Biochemist: How does a nanobody grip a site that mixes exposed strand backbone, greasy side chains and scattered charges? The target is a bacterial DUF4143 domain-containing protein.

Target sequence: MGGAFFEGWVVGETVKAFASLGRKADIYYWRSHDGLEVDLLIQIGTKIHPVEIKLTATPTPHHLKPLNSFRKLAGKDAAEKGLLVCRVKEMKPLPENNLALPWHEFPKWLRGELEKA

Starting nanobody: QVQLVESGGGLVQPGGSLRLSCAASGSDFSSTAMGWYRQAPGKQRELVAHIFIGSITDYADSVKGRFTISRDNAKNTVYLQMNSLKPEDTAVYYCNEGPGVYRYNGDGFTGGGDSWGQGTQVTVSS

A model of the two together, with the target as the first chain:
Amino acid sequence: MGGAFFEGWVVGETVKAFASLGRKADIYYWRSHDGLEVDLLIQIGTKIHPVEIKLTATPTPHHLKPLNSFRKLAGKDAAEKGLLVCRVKEMKPLPENNLALPWHEFPKWLRGELEKA
Amino acid sequence: QVQLVESGGGLVQPGGSLRLSCAASGSDFSSTAMGWYRQAPGKQRELVAHIFIGSITDYADSVKGRFTISRDNAKNTVYLQMNSLKPEDTAVYYCNEGPGVYRYNGDGFTGGGDSWGQGTQVTVSS
Repeated sequence: MGGAFFEGWVVGETVKAFASLGRKADIYYWRSHDGLEVDLLIQIGTKIHPVEIKLTATPTPHHLKPLNSFRKLAGKDAAEKGLLVCRVKEMKPLPENNLALPWHEFPKWLRGELEKA
Repeated sequence: QVQLVESGGGLVQPGGSLRLSCAASGSDFSSTAMGWYRQAPGKQRELVAHIFIGSITDYADSVKGRFTISRDNAKNTVYLQMNSLKPEDTAVYYCNEGPGVYRYNGDGFTGGGDSWGQGTQVTVSS
């Protein structure tokens, strides 16, 4: 599974989840002026969830830097957790209030967040 | 296409203030990331500030703490409040869609426009 397909799948699942609620997807990607890039931003209610999407089973601090930078920039508009969608086997906490999420669990996670909003 | 008209420039002494306005027409302004850029003679155009999704802002280091970007969706207008102006701030100021934020439109992600207005001149001189 290539990286572009993986990202496309996450975007596709996001669009489907919003559509099931009769809504257009409020999603973006972000690239800062100093070159940091967040793969996907999802607006759910009043909060913006930064999401990094990586084909790795082994998260590193480098993977978290874009999430941390976005949440600092966005302040109160940011969700409390940054999300790393990747190949870990089970959901687990990561440093600085981030969360590793197995890619196949992403649709369930997203639906849960949309229902809370 | 969005039509953008910058105004509010002028001649001001160092330490002074100006408020620039960018009037937009032809689009839903509330869904667009907008930015202020500047270009001094012989230099490349540079991002000064941008505003995204209501209140998310980012500033160039050289203006942080002195400039404030804001928007009024009811008037389709973006503002740049410039305080504590320095001679180094002398430039033509432009507004445009903000770089680095791309909104999904159903087919893909789209961002900044290619069309630039005439801008508004800011001159900071004793």

Structural biologist: It has to repay the cost of stripping water from the polar groups it buries. All structures and outcomes here are computed, not measured. Numbering runs sequentially along each chain, with no antibody scheme.

Biochemist: The starting design is the reference. Its Ser55, in CDR2, grazes target Asp77, and Val101, in CDR3, rests against target Tyr28. Would S55G+V101L be an upgrade for binding?

Structural biologist: No, a predicted downgrade. The mutant has no reliable pose, and neither mutation can be singled out.

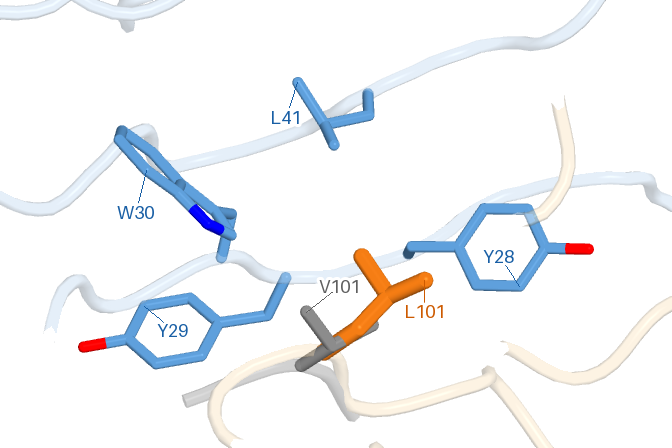
V101L near target Tyr28, Tyr29, Trp30 and Leu41, with the old side chain gray, the new one orange and target residues blue. Here and below, any dashes link polar atoms that lie close in one sampled model; only those that persist from model to model count as bonds in the text.

Biochemist: Binder Asp58, in CDR2, hydrogen-bonds to target His33, while Tyr102, in CDR3, packs and pairs backbones with target Tyr29. Does D58S+Y102I help or hurt?

Structural biologist: It hurts, as modelled. Disturbing either contact could be responsible, but the pose is too uncertain to tell.

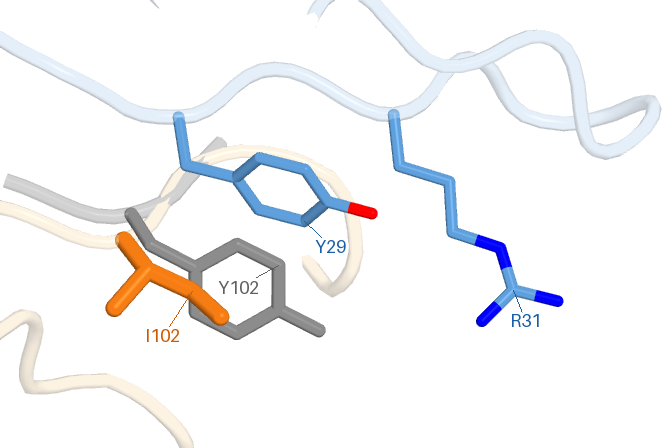
Y102I near target Tyr29 and Arg31.

Biochemist: Binder Tyr59 just brushes target His33. Rate Y59S as positive, negative or null for affinity.

Structural biologist: Null, by prediction. Serine brushes His33 too, so the ring probably adds little.

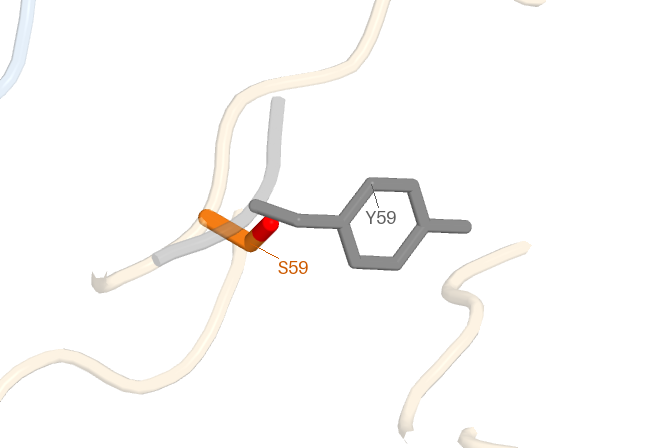
Y59S, with no target residue close enough to draw.

Biochemist: Binder Thr57 lightly touches Leu73 on a target helix. Would T57Y be an upgrade?

Structural biologist: No, more of a wash in the predictions, with no trustworthy placement for the tyrosine.

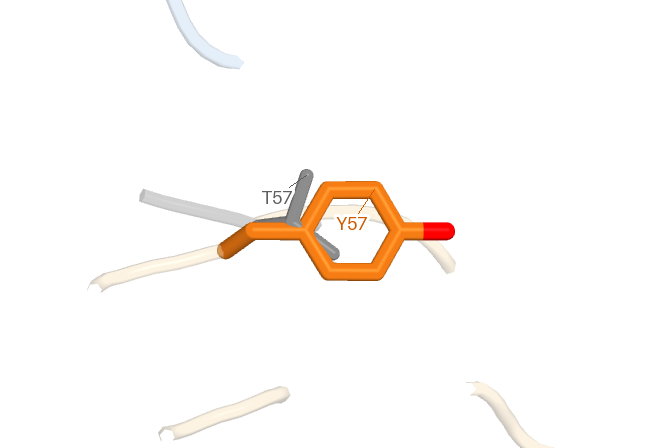
T57Y, with no target residue within drawing range.

Biochemist: Back to binder Ser55, beside target Asp77. Does S55H help or hurt?

Structural biologist: Neither, computationally. The pose is unresolved, so I can't say whether histidine reaches the acid.

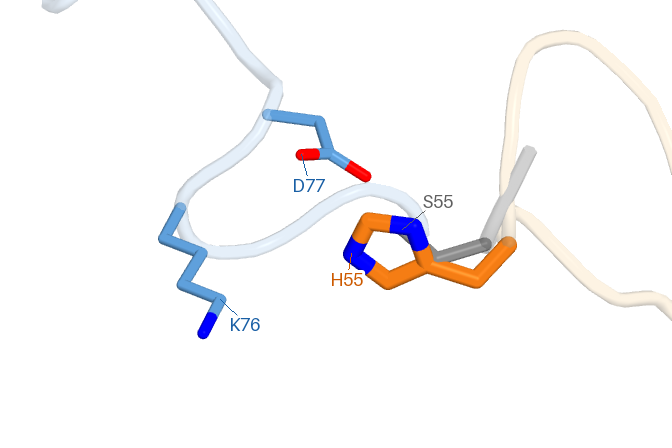
S55H near target Lys76 and Asp77.

Biochemist: How would you rate Y102L alone, where the binder pairs with target Tyr29?

Structural biologist: Most likely null for predicted affinity. Leucine only skims target Ile27, Tyr28 and Tyr29, which suggests the tyrosine is dispensable here. The mutants so far leave the reference unchanged.

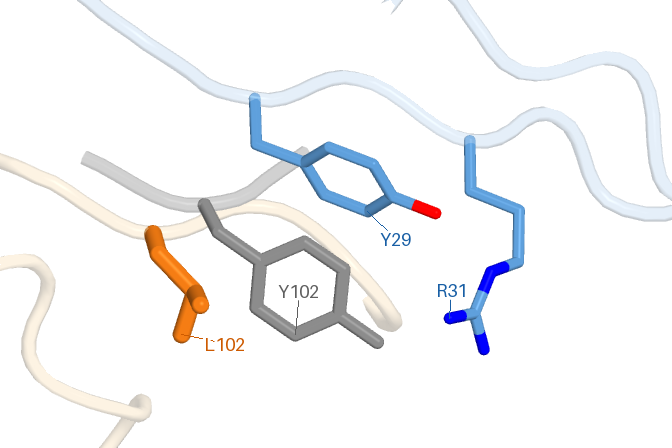
Y102L near target Tyr29 and Arg31.

Biochemist: Binder Gly54, in CDR2, has no steady contact, and Phe109, in CDR3, lies against the target strand from Ile27 to Tyr29. Suppose someone swapped in G54R+F109N. An upgrade?

Structural biologist: Yes, a large predicted upgrade, and the new reference. Arg54 forms a salt bridge with target Asp77, hydrogen-bonds to Gln43 and the Thr46 backbone, and packs against Thr46 and Ile48. Asn109 makes a backbone hydrogen bond to target Tyr29. Binder His50 and Asp58 now meet target Trp30, although binder Gly100 and Tyr102 lose their backbone pairing. Arginine's long stem and charged tip plausibly suit this partly greasy, partly acidic patch, but the two mutations share the credit.

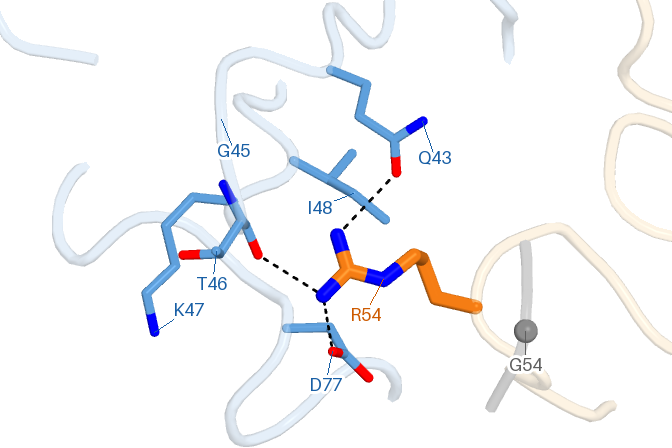
G54R among target Gln43, Gly45, Thr46, Lys47, Ile48 and Asp77.

Biochemist: Binder Tyr102 now packs against target Val11, Ile27, Tyr28 and Tyr29. Does Y102K help or hurt?

Structural biologist: It hurts predicted binding badly, and no convincing pose emerges. With the loop arranged this way, lysine may be putting a charge into hydrophobic surroundings.

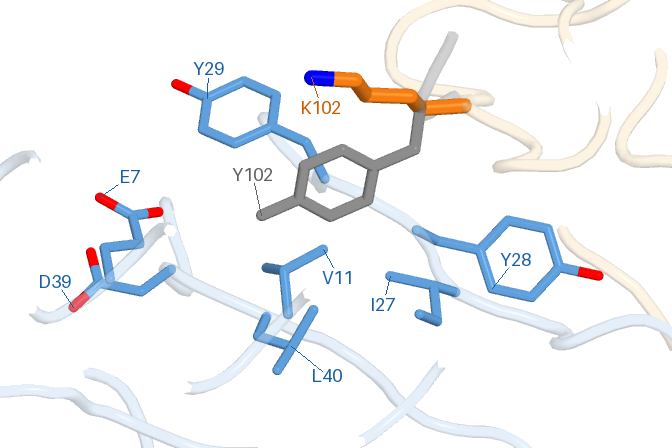
Y102K near target Glu7, Val11, Ile27, Tyr28, Tyr29, Asp39 and Leu40.

Biochemist: Binder Phe52, in CDR2, nestles against target Tyr28, Trp30 and Leu41, whereas Tyr104, in CDR3, now has no stable partner. Rate F52Y+Y104S.

Structural biologist: Strongly negative, the models say. Tyr52 hydrogen-bonds to Trp30 but loses the Tyr28 and Leu41 packing, and binder His50 and Asp58 let go of Trp30. Ser104 finds no partner. The hydroxyl may fit this greasy patch poorly, though Y104S could also unsettle CDR3.

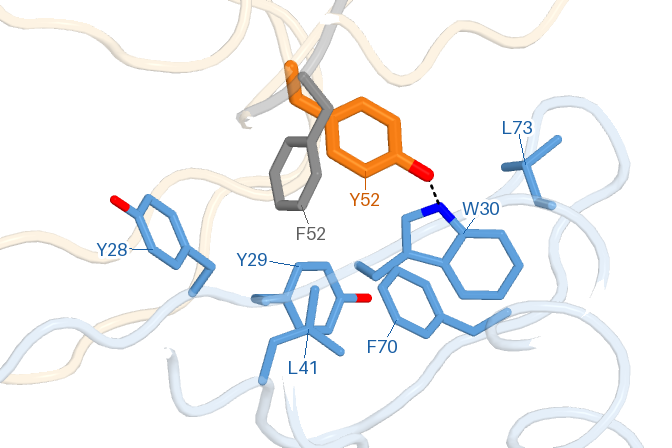
F52Y among target Tyr28, Tyr29, Trp30, Leu41, Phe70 and Leu73.

Biochemist: Binder Val101 makes only glancing contact with target Tyr29. Would V101A be an upgrade?

Structural biologist: Yes, a predicted upgrade, and it becomes the reference. Ala101 packs against Tyr29 and pairs backbones with it, while binder Thr32, in CDR1, gains target Tyr28. Removing valine's branches probably lets the loop settle against the strand.

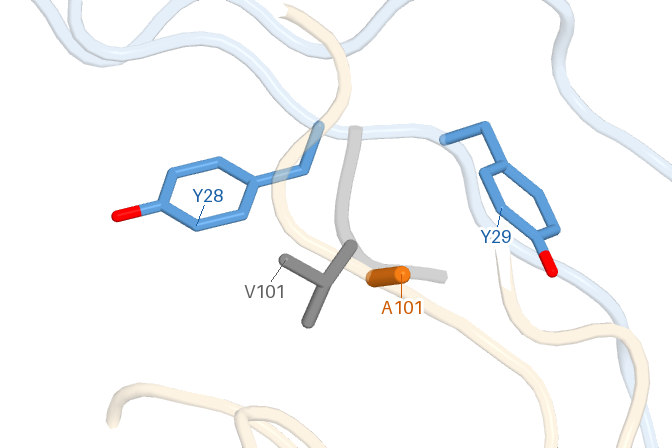
V101A beside target Tyr28 and Tyr29.

Biochemist: With Ala101 in place, binder Tyr102 lies against target Lys24, Ile27 and Tyr28 and hydrogen-bonds to the Ala25 backbone. Does Y102K help or hurt here?

Structural biologist: It helps predicted binding and is carried forward. Lys102 forms a salt bridge with target Asp26 and still packs against Tyr28. Only residue 101 differs from the earlier Y102K mutant, so alanine apparently moves position 102 to where a positive charge has a partner.

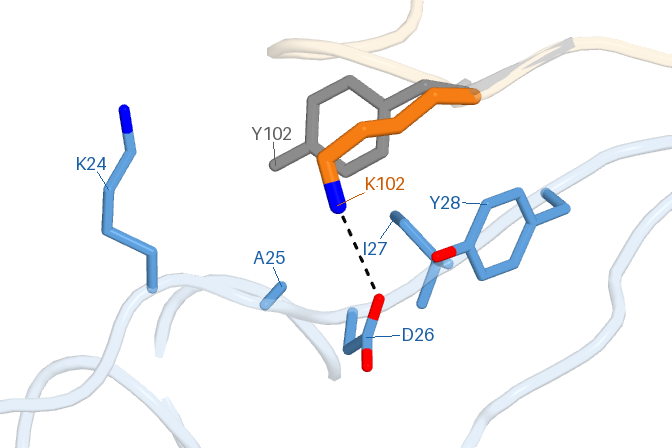
Y102K near target Lys24, Ala25, Asp26, Ile27 and Tyr28.

Biochemist: Binder His50, in CDR2, leans on target Trp30. How do you rate H50W?

Structural biologist: Strongly negative for computed affinity. Trp50 still meets Trp30, but binder Asp58 loses target Ser32. The larger ring may crowd its neighbours, though that small contact change hardly explains the size of the drop.

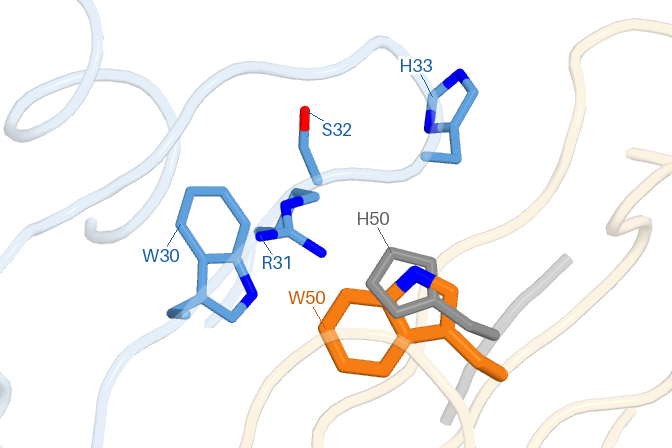
H50W near target Trp30, Arg31, Ser32 and His33.

Biochemist: Binder Thr32 touches target Tyr28, and Asn109 now has no lasting contact. Would T32N+N109F be an upgrade?

Structural biologist: No, a modelled downgrade. Phe109 packs against target Val11, Ile27, Tyr28, Tyr29 and Leu40, and CDR3 gains backbone pairing. But binder Asn32 and Lys102 lose Tyr28, and binder Ile56 and Pro99 lose target Phe70 and Arg31, respectively. Those losses may outweigh the gains, whichever mutation causes them.

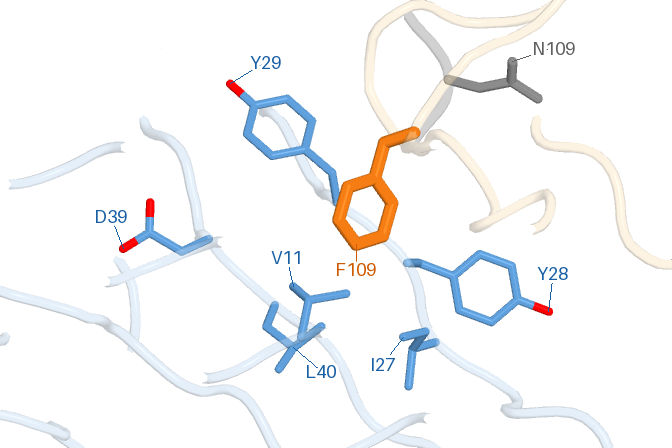
N109F near target Val11, Ile27, Tyr28, Tyr29 and Leu40, with the old binder laid onto the new pose.

Biochemist: Neither Asn109 nor Gly112 in the binder's CDR3 holds on to the target. Does N109F+G112D help or hurt?

Structural biologist: Neither, by prediction. Both new residues also lack steady contacts, so phenylalanine at 109 isn't necessarily harmful.

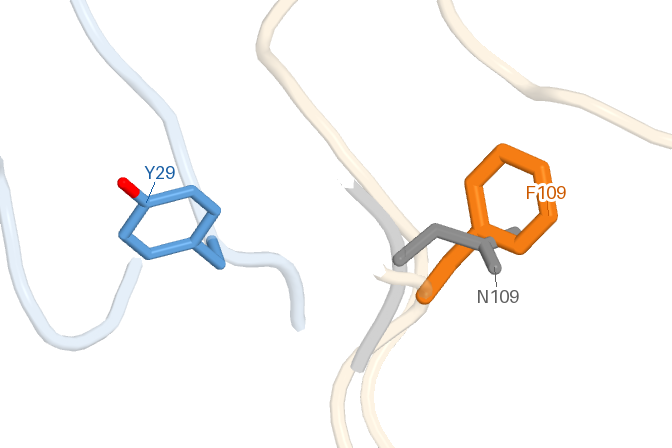
N109F near target Tyr29.

Biochemist: Binder Ser55, like Asn109, has no steady contact in this reference. Rate S55G+N109F.

Structural biologist: Strongly negative, as predicted. The pose shifts and Phe109 reaches target Tyr28, but binder Thr32, His50 and Arg54 lose their respective contacts with target Tyr28, Trp30 and Gln43. Glycine might loosen the turn carrying Arg54, although S55G never appears alone.

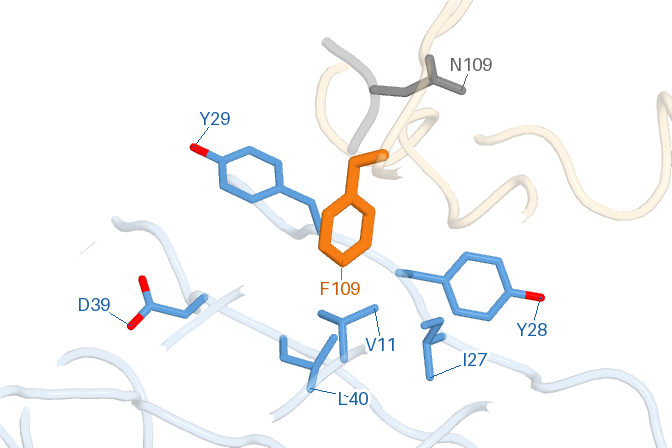
N109F near target Val11, Ile27, Tyr28, Tyr29 and Leu40, with the old binder superimposed on the new pose.

Biochemist: Which design comes out best overall?

Structural biologist: The one carrying G54R+V101A+Y102K+F109N. It has a confidently modelled interface and is predicted to bind far better than the start.

Its sequence: QVQLVESGGGLVQPGGSLRLSCAASGSDFSSTAMGWYRQAPGKQRELVAHIFIRSITDYADSVKGRFTISRDNAKNTVYLQMNSLKPEDTAVYYCNEGPGAKRYNGDGNTGGGDSWGQGTQVTVSS

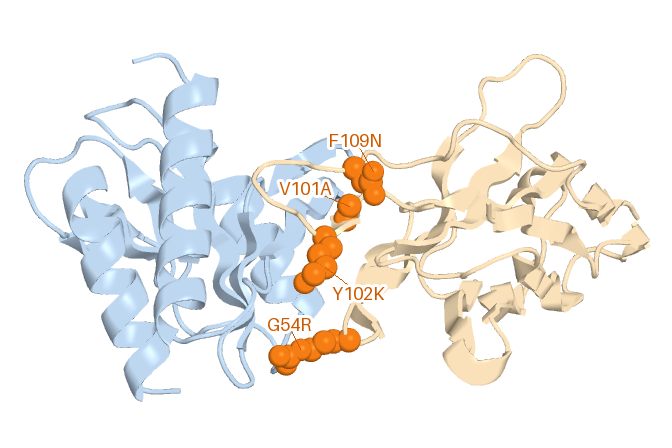
The whole final complex, target pale blue and binder pale orange, with side chains that differ from the start as orange spheres.

Biochemist: So what does this target want from a binder?

Structural biologist: The predictions favor a hydrophobic centre ringed by matched polar groups. In CDR2, Phe52, Ile53 and Ile56 cover target Tyr28, Trp30, Leu41, Ile48 and the helix bearing Phe70 and Leu73. Binder His50 meets target Trp30, Asp58 hydrogen-bonds to target His33, and a long, positive Arg54 reaches target Gln43 and Asp77.

In CDR3, they favor a small residue at 101, pairing backbones with target Tyr29. Given that, lysine at 102 suits target Asp26, while binder Arg103 forms a salt bridge with target Glu7 and pairs backbones with Ile27.

They disfavor tryptophan at binder position 50, and Lys102 beside Val101. Tyr52, Asn32 and Gly55 are suspect, though each appears only alongside another mutation. Restoring Phe109 brings no predicted gain in any combination tried, even when it adds contacts.